# Minibinder substitutions against a STAS/SEC14 domain-containing protein

The target was a STAS/SEC14 domain-containing protein from Pseudomonadota.

Target sequence: MPKNEIAEIIFKETTTANDLFCQFDDQNGVLLLDVKKPFTEEDFETIAAIIDPYFASRGELKGVILHAKKFPYWNGHANRQQYLNFARNNHFKFRKAAFSMDGFFIKIIARIARGRVHPEIKLFKYDQIAKAQSWILFK

Starting binder: DDEEDRRQALAAAEILLVAAERPGLPRVQAKLRRYLRSGGERAPSPVPADRVTFEIDGETIDVSVAGLSPYQRRFVALLLDITQELKRQQ

Structure prediction before any mutation:
């Protein structure tokens, strides 16, 4: 039998300020968000430009991976509103949400949120983006 | 430093408040709003010295809290209060 010709899209771990803050597997509907610093308004617009057309035409995305060293925070009141609006307007658009980050705060937060928000939630280590992606794609 | 810890704790609390809106958890929401109004300066109870055990939906998580900053310790106290409230409702 021929080898599987379906190309796997492998998210890359970013290590510099010039690296992409998001990566999108449009074939499978998986979004990676690499949070190295607070997202700007332009960043949220870029993310929405990915999510909204996909959701409108293909429906629910399979998942989102939040990759961050620390739980994300914001700079000032305007930025706070952008994060909160993003969460409210988009949480229902994903089947799964993977948190690729270390720390015990996220353990407790994720466990509190589990079953109380739309996406299925799972925690992964910061260096486990590939495992997070596999979980979203294959269970 | 301390301000980063405060911002992180406040951001986490805001996200939890969004998560608590859908299930209709008014006592949890009230605890979160009270913490947020204080700017992370008030704790609902004394903060444990070394270790905290969380029981959430029948599962136990035991963590070390030694070395946490005052803002982090107050956030732990909030999380503990919330998990105890969830246990009472379940």
């Amino acid at each position: 039998m021929p080898k599987n010709e379906i190309a796997e899209i492998i998210f890359k771990e970013t290590t510099t300020a010039n690296d992409l803050f998001c990566q999108f597997d449009d074939q499978n509907g998986v979004l990676l968000l690499d949070v190295k610093k607070p997202f700007t308004e332009e960043d949220f617009e870029t993310i929405a430009a990915i999510i909204d057309p996909y959701f409108a035409s293909r429906g629910e995305l399979k998942g989102v991976i939040l990759h961050a060293k620390k739980f994300p925070y914001w700079n000032g009141h305007a930025n706070r509103q952008q994060y909160l609006n993003f969460a409210r307007n988009n949480h229902f658009k994903f089947r799964k949400a993977a948190f690729s980050m270390d720390g015990f705060f996220i353990k407790i937060i994720a466990r509190i949120a589990r079953g109380r928000v739309h996406p299925e939630i799972k925690l992964f280590k910061y260096d486990q983006i590939a495992k997070a992606q596999s979980w979203i794609l294959f269970k | 430093d301390d301000e980063e810890d405060r911002r992180q704790a406040l951001a986490a609390a805001e996200i939890l408040l969004v998560a608590a809106e859908r299930p209709g958890l008014p006592r949890v929401q009230a605890k979160l709003r009270r913490y947020l109004r204080s700017g992370g300066e008030r704790a609902p109870s004394p903060v444990p010295a070394d270790r905290v055990t969380f029981e959430i939906d029948g599962e136990t998580i035991d963590v070390s809290v030694a070395g946490l900053s005052p803002y982090q310790r107050r956030f732990v106290a909030l999380l503990l209060d919330i998990t105890q409230e969830l246990k009472r409702q379940q």

All structures and binding effects here are model predictions, and experiments might show something different.

## Helix 1 and neighboring contacts

The first mutant carried Ile15Phe in the binder's helix 1, where isoleucine had packed against target Phe71. Once it was introduced, the predicted interaction strengthened. Phe15 kept that contact and also reached target Ile109 and Ala113, while binder Leu10 and Ala11 gained contacts with nearby target aromatics. The larger ring probably filled a hydrophobic space that isoleucine had only partly occupied. This mutant became the current lead.

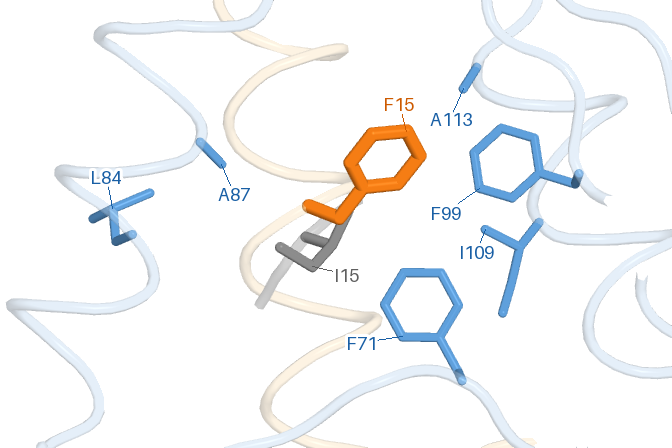
Ile15Phe among target residues including Phe71, Ile109 and Ala113, with the old side chain gray, the new one orange and the target's residues blue. Only one of the repeated predictions is pictured each time, with dashes for its possible hydrogen bonds; some don't hold up in repeat predictions, and the text doesn't count them.

Leu36Arg changed a helix 2 residue whose backbone had hydrogen-bonded to target Arg80. In its presence, predicted binding appeared greatly diminished relative to the current lead. Arg36 found no stable partner, and the binder shifted on the target. Repulsion between the new positive charge and target Arg80 was a plausible cause. The substitution was dropped.

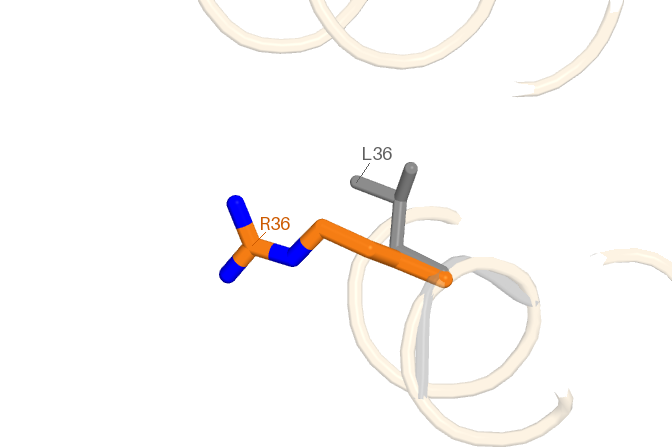
Leu36Arg, with the old binder laid onto the new pose and no target residue near enough to be drawn.

The next mutant combined Ala19Gly in helix 1 with Ile82Met in helix 3. The old residues had rested on target Ala113 and Ile112, respectively. The model suggested much poorer binding, and neither substitution was kept. Gly19 only grazed target Arg116 and Val117, and Met82 made little contact with Ile112. Glycine removes a packing methyl group and tends to destabilize helices, while methionine is more flexible than isoleucine, so either could have loosened the fit.

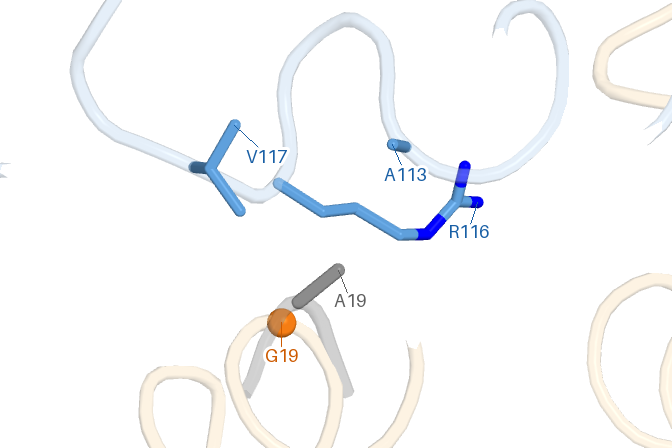
Ala19Gly beside target Ala113, Arg116 and Val117.

Leu25Tyr was paired with Ile56Asp. Binder Leu25, in a loop, had brushed target Arg116, while Ile56 in strand 1 had packed against target Ile108 and Arg111. With this pair, predicted binding weakened sharply. Tyr25 had no lasting contact, and Asp56 traded the packing for a salt bridge to target Arg116. A charge probably suited the surface around target Ile108 poorly, although the tyrosine could have contributed. Both were discarded.

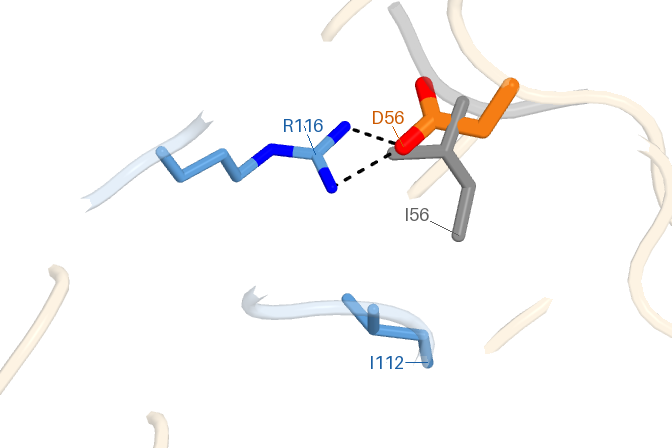
Ile56Asp with target Ile112 and Arg116, the old binder laid onto the new pose.

## Helices 2 and 3 and the loop after helix 1

Thr83Val altered a helix 3 residue that had lain against target Ile112. Once it was introduced, the modelled interaction persisted essentially unaltered, and the current lead stayed. Valine made the same contact. The two side chains have similar branched shapes, and the threonine hydroxyl apparently mattered little here.

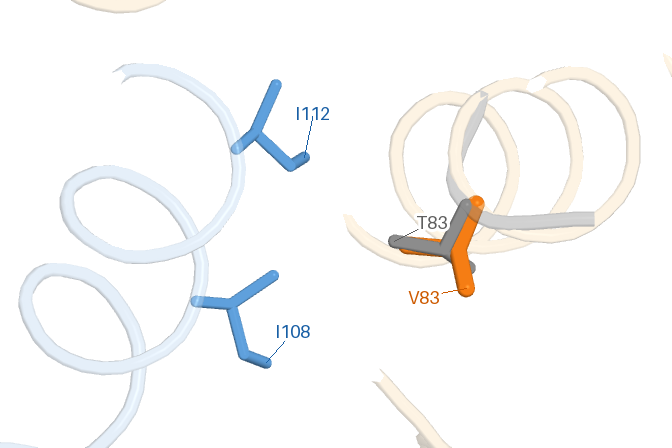
Thr83Val next to target Ile108 and Ile112.

Leu36Val returned to the binder residue whose backbone had bonded to target Arg80. In its presence, predicted binding appeared unaffected. Val36 preserved the hydrogen bond and added packing against Arg80. Alongside the arginine mutant, this suggested that the position accepted a smaller nonpolar residue much more readily than a long, positive one. The current lead kept leucine.

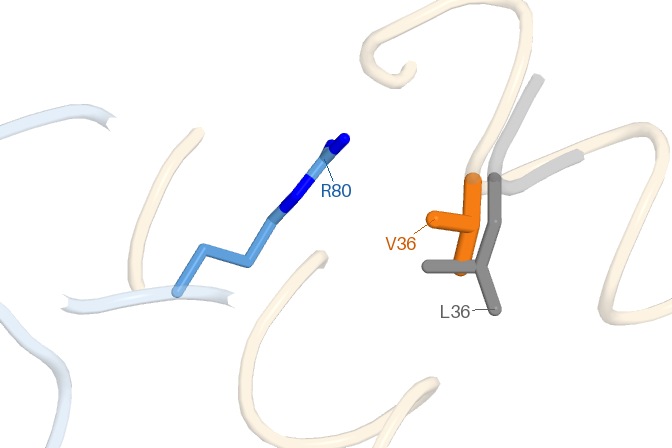
Leu36Val beside target Arg80.

Val76Ser placed a small polar residue in helix 3, where valine had packed against target Phe104 and Phe105. The calculation suggested roughly unchanged binding. Serine made only glancing contact with the two rings, so this packing seemed dispensable, perhaps because other binder residues also covered them. Serine was not adopted.

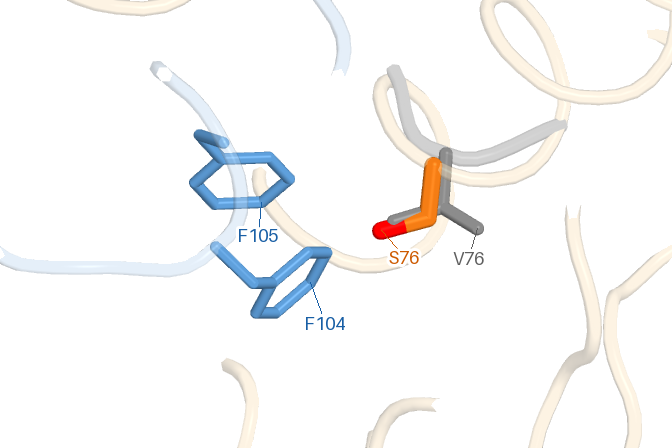
Val76Ser facing target Phe104 and Phe105.

Leu25Met changed the binder loop residue that had just reached target Arg116. With it, predicted binding held steady. Methionine packed more fully against the arginine, but a flexible contact from a loop probably added little, and the current lead was retained.

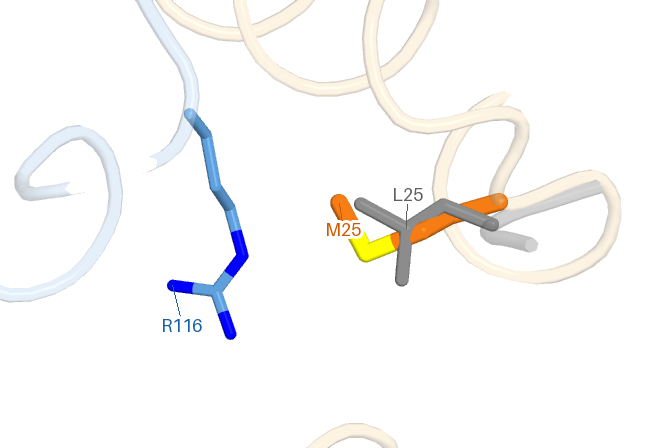
Leu25Met near target Arg116.

## The binding face of helix 1

Ala11Arg in helix 1 came with Leu86Met in helix 3. Binder Ala11 had sat among target Phe71, Tyr73, Trp74 and Tyr83, and Leu86 had touched target Ile112 and Arg116. Once both were introduced, the predicted interaction weakened greatly. Arg11 contacted target Pro72 and Trp74, hydrogen-bonding to the latter's backbone, while Met86 kept only Ile112. Binder Glu4 and Arg7 also lost their packing on target Tyr73. Arginine was probably too large for the aromatic cluster, though its effect was not separated from methionine's. Neither was retained.

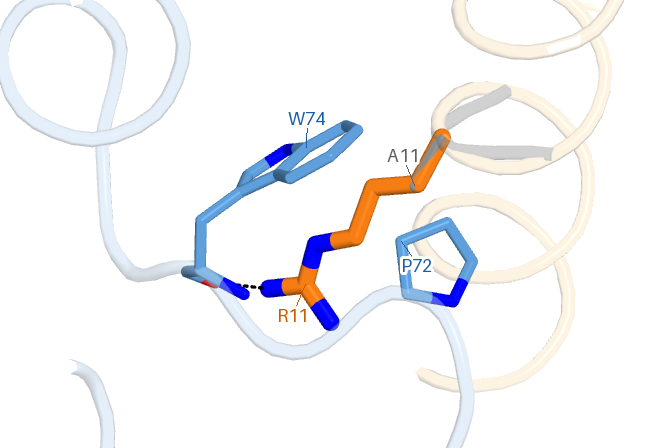
Ala11Arg with target Pro72 and Trp74, the old binder laid onto the new pose.

Leu16Gln replaced a binder side chain that had packed against target Ile109 and Ile112. In its presence, predicted binding appeared severely diminished, and it was set aside. Gln16 held only Ile112, the binder moved, and the start of helix 1 lost contacts with target Lys70 and Tyr73. A polar amide was probably a poor match for two isoleucines, which offer no side-chain hydrogen bonds.

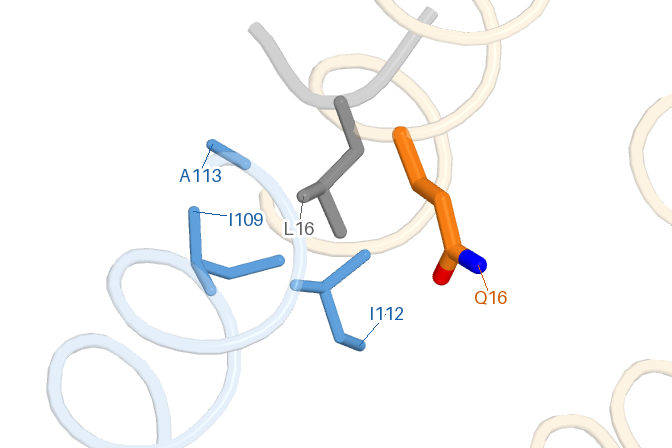
Leu16Gln against target Ile109, Ile112 and Ala113.

Another mutant combined Glu14Asp and Pro23Ala, both in helix 1. Binder Glu14 had formed a salt bridge with target Arg80 and packed against Arg80, Tyr83 and Leu84, whereas Pro23 had no consistent contact in the current lead. The model suggested better binding. Asp14 kept the salt bridge and the Tyr83 and Leu84 contacts, and Ala23 packed against target Arg116. Binder Arg22 newly touched target Val117 and His118, hydrogen-bonding to the Val117 backbone, while binder Leu36 lost its bond to Arg80. Removing proline may have let the helix end settle closer, but neither substitution was tested alone. Both were carried forward in the current lead.

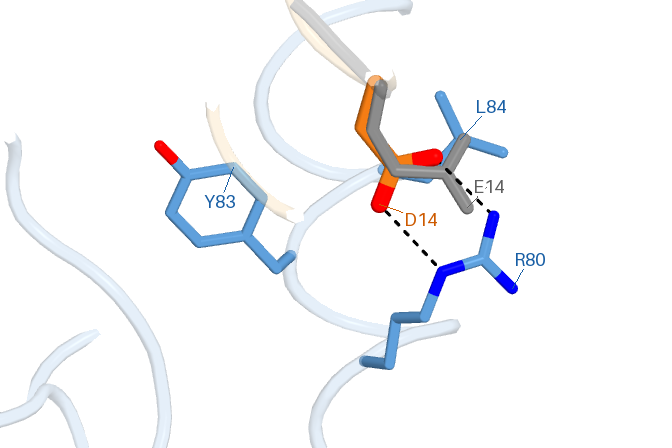
Glu14Asp with target Arg80, Tyr83 and Leu84.

## Strand 2 and the following loop

Leu68Ile changed a binder loop residue that had lain on target Phe104 and Phe105. With it, predicted binding stayed level with the current lead, which was kept. Ile68 merely brushed Phe104, and binder Leu79 also lost contact with Phe105. As at binder position 76, looser packing on these rings seemed to be tolerated.

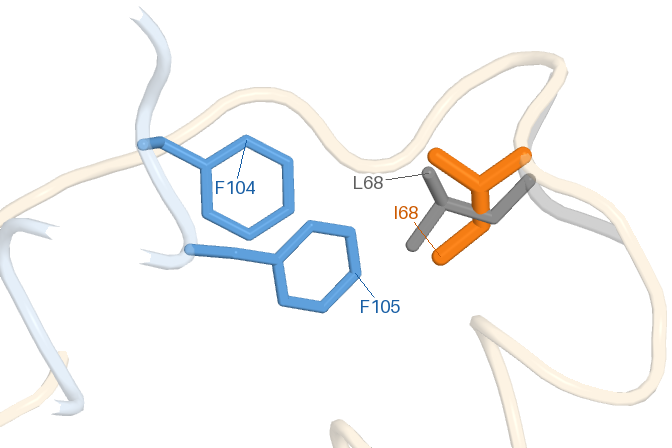
Leu68Ile near target Phe104 and Phe105.

Glu59Tyr replaced a strand 2 residue that had packed against target Arg111 and formed salt bridges with Arg111 and Arg114. Once it was introduced, the predicted interaction remained much the same. Tyrosine kept the packing without either bridge. These charge pairs may have been worth little, as is common where water competes for them. Glutamate stayed in the current lead.

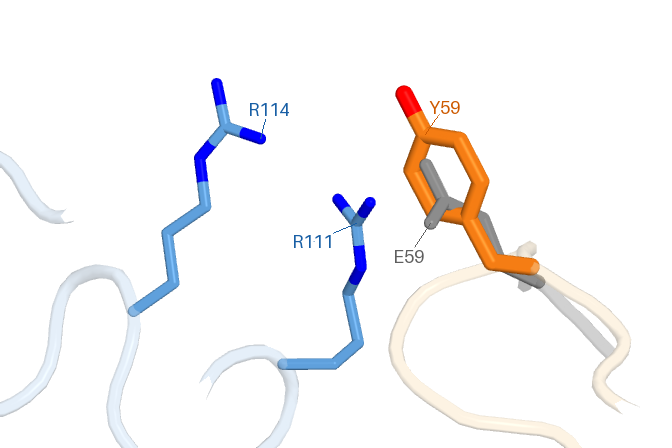
Glu59Tyr beside target Arg111 and Arg114.

## Helix 1 and the flanking helix and strands

Ala12Ser in helix 1 was combined with Arg33Glu in helix 2. Binder Ala12 had touched target Phe71 and Ile109, and Arg33 had sat close to the like charge of target Arg88. In their presence, predicted binding appeared about the same. Ser12 kept both contacts, probably because it was still small, and Glu33 found no steady partner. Removing the like-charge pairing brought no net gain in this combination, and neither substitution was adopted.

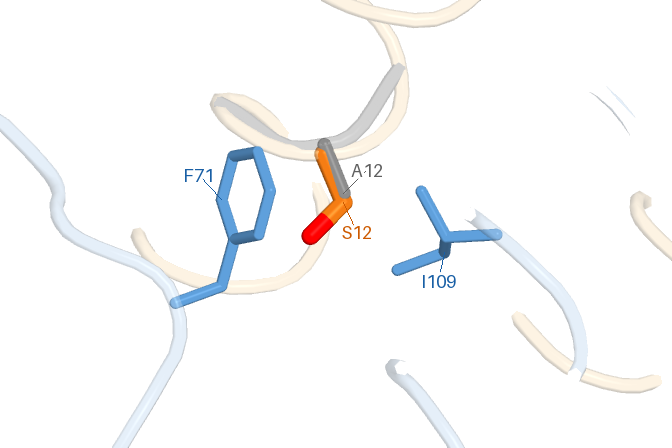
Ala12Ser with target Phe71 and Ile109.

Gln8Tyr came with the reversion Asp14Glu. Binder Gln8 had packed against target Lys70 and Tyr73, and Asp14 had paired with target Arg80 while touching Tyr83 and Leu84. The calculation suggested essentially unchanged binding, so the current lead stood. Tyr8 kept Lys70 but exchanged Tyr73 for target Phe71 and Phe105, and Glu14 maintained the salt bridge. Either acid seemed workable at position 14, although the tyrosine could have masked a difference.

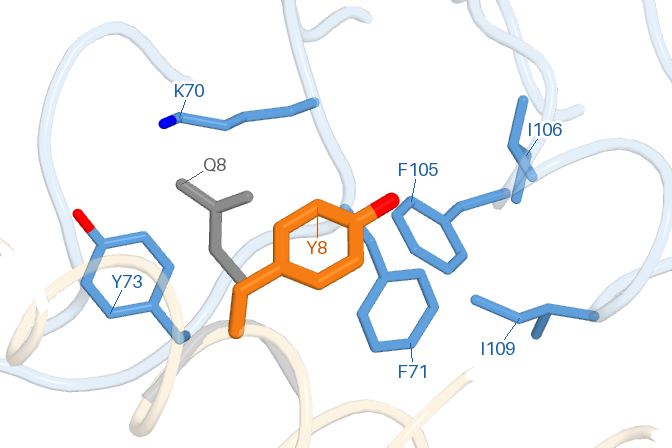
Gln8Tyr among target residues including Lys70, Phe71, Tyr73 and Phe105.

Val18Arg was tested with Glu59Val. Binder Val18 had packed against target Ala87, Arg88 and His91, and Glu59 had bridged target Arg111 and Arg114. With these substitutions, predicted binding fell steeply, and both were dropped. The binder shifted, leaving Arg18 near the like charge of target Arg80, while Val59 still packed against Arg111. Since the tyrosine mutant had tolerated losing the same bridges, the bulky positive residue at position 18 was the likelier cause.

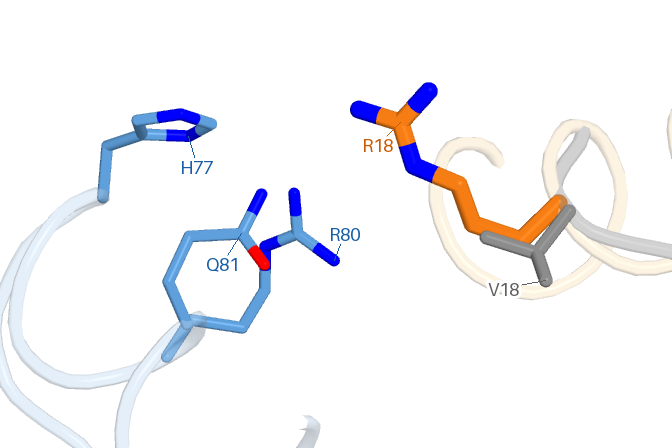
Val18Arg with target His77, Arg80 and Gln81, the old binder laid onto the new pose.

Arg7Glu and Gln8Asp put two acids near the start of helix 1. Binder Arg7 had packed against target Tyr73 and Trp74 and hydrogen-bonded to Asn75 and the Trp74 backbone, while Gln8 had touched target Lys70 and Tyr73. Once the pair was introduced, the predicted interaction weakened. Glu7 only skimmed target Asn75, Gly76 and Arg80, and Asp8 formed a salt bridge with Lys70 and touched Pro72. That bridge apparently could not replace the lost hydrogen bonds and aromatic packing. Neither acid was kept.

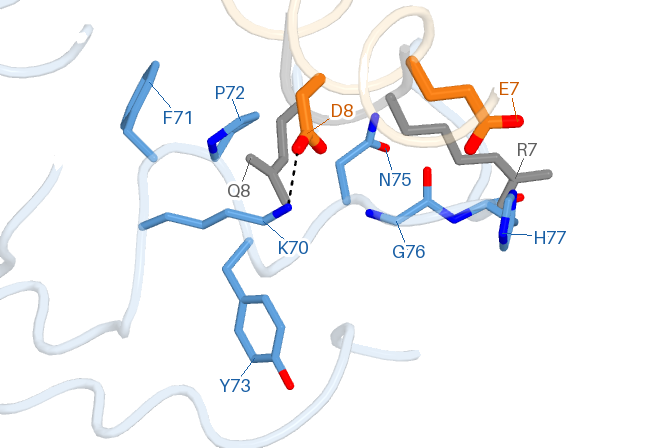
Arg7Glu and Gln8Asp along target residues including Lys70, Pro72, Tyr73 and Asn75.

Val18Asp was paired with Arg22Pro. Binder Val18 had rested on target Ala87, Arg88 and His91, and Arg22 had engaged target Val117 and His118. In the presence of both, predicted binding appeared much diminished, and the current lead remained. Asp18 formed a salt bridge with Arg88 but lost the packing, Pro22 had no stable contact, and the binder changed position. Both the loss of nonpolar contact and a helix-disrupting proline could have been responsible.

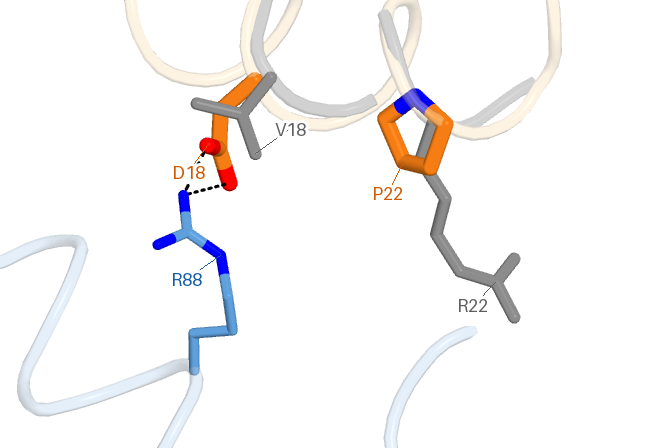
Val18Asp and Arg22Pro with target Arg88, the old binder laid onto the new pose.

Phe54Tyr added a hydroxyl to a strand 1 residue that had packed against target Ile108. The model suggested about the same binding, and phenylalanine was retained. Tyr54 made the same contact, presumably because the ring did the packing in both cases.

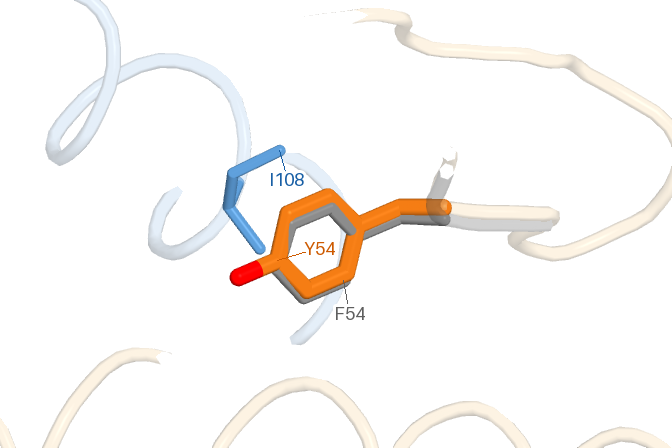
Phe54Tyr against target Ile108.

## What the target wants from a binder

The best design carried Glu14Asp, Ile15Phe and Pro23Ala. It was predicted to bind better than the starting binder, with a confidently modelled interface.

Final binder: DDEEDRRQALAAADFLLVAAERAGLPRVQAKLRRYLRSGGERAPSPVPADRVTFEIDGETIDVSVAGLSPYQRRFVALLLDITQELKRQQ

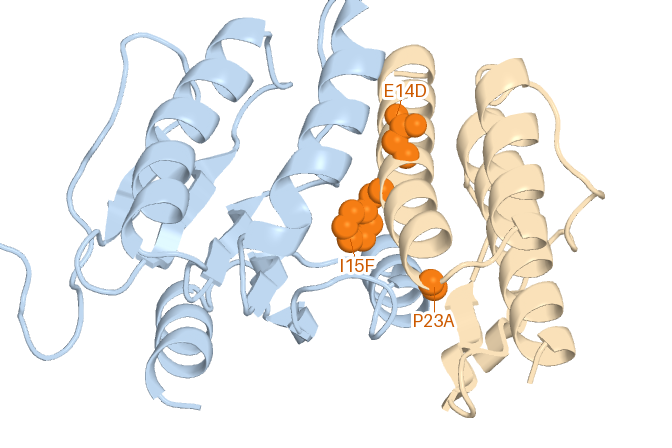
The final complex, with the target pale blue, the binder pale orange and the side chains that differ from the start as orange spheres.

The predictions favored a closely fitted helix 1. The clearest evidence supported phenylalanine at binder position 15, spanning target Phe71, Ile109 and Ala113, and leucine at 16 against target Ile109 and Ile112. Evidence from paired substitutions pointed to small residues at binder positions 11 and 12, valine at 18 and alanine at 19 and 23. It also supported hydrophobic packing from binder Ile56 on target Ile108, and possibly from Ile82 on target Ile112.

Among polar contacts, the favored designs had an acid at binder position 14 facing target Arg80, with binder Arg7 and Arg22 hydrogen-bonding to target loops. Binder positions 25, 54, 59, 68, 76 and 83 each accepted a single substitution with little predicted effect, as did 36 with valine.

The predictions argued against a polar residue at binder position 16 and arginine near target Arg80. Less directly, they disfavored bulk at 11, charge at 18 or 56, and glycine at 19 or proline at 22. Although the target offered many positive side chains, every mutant that gave up packing to place a new acid against one was predicted to bind more weakly.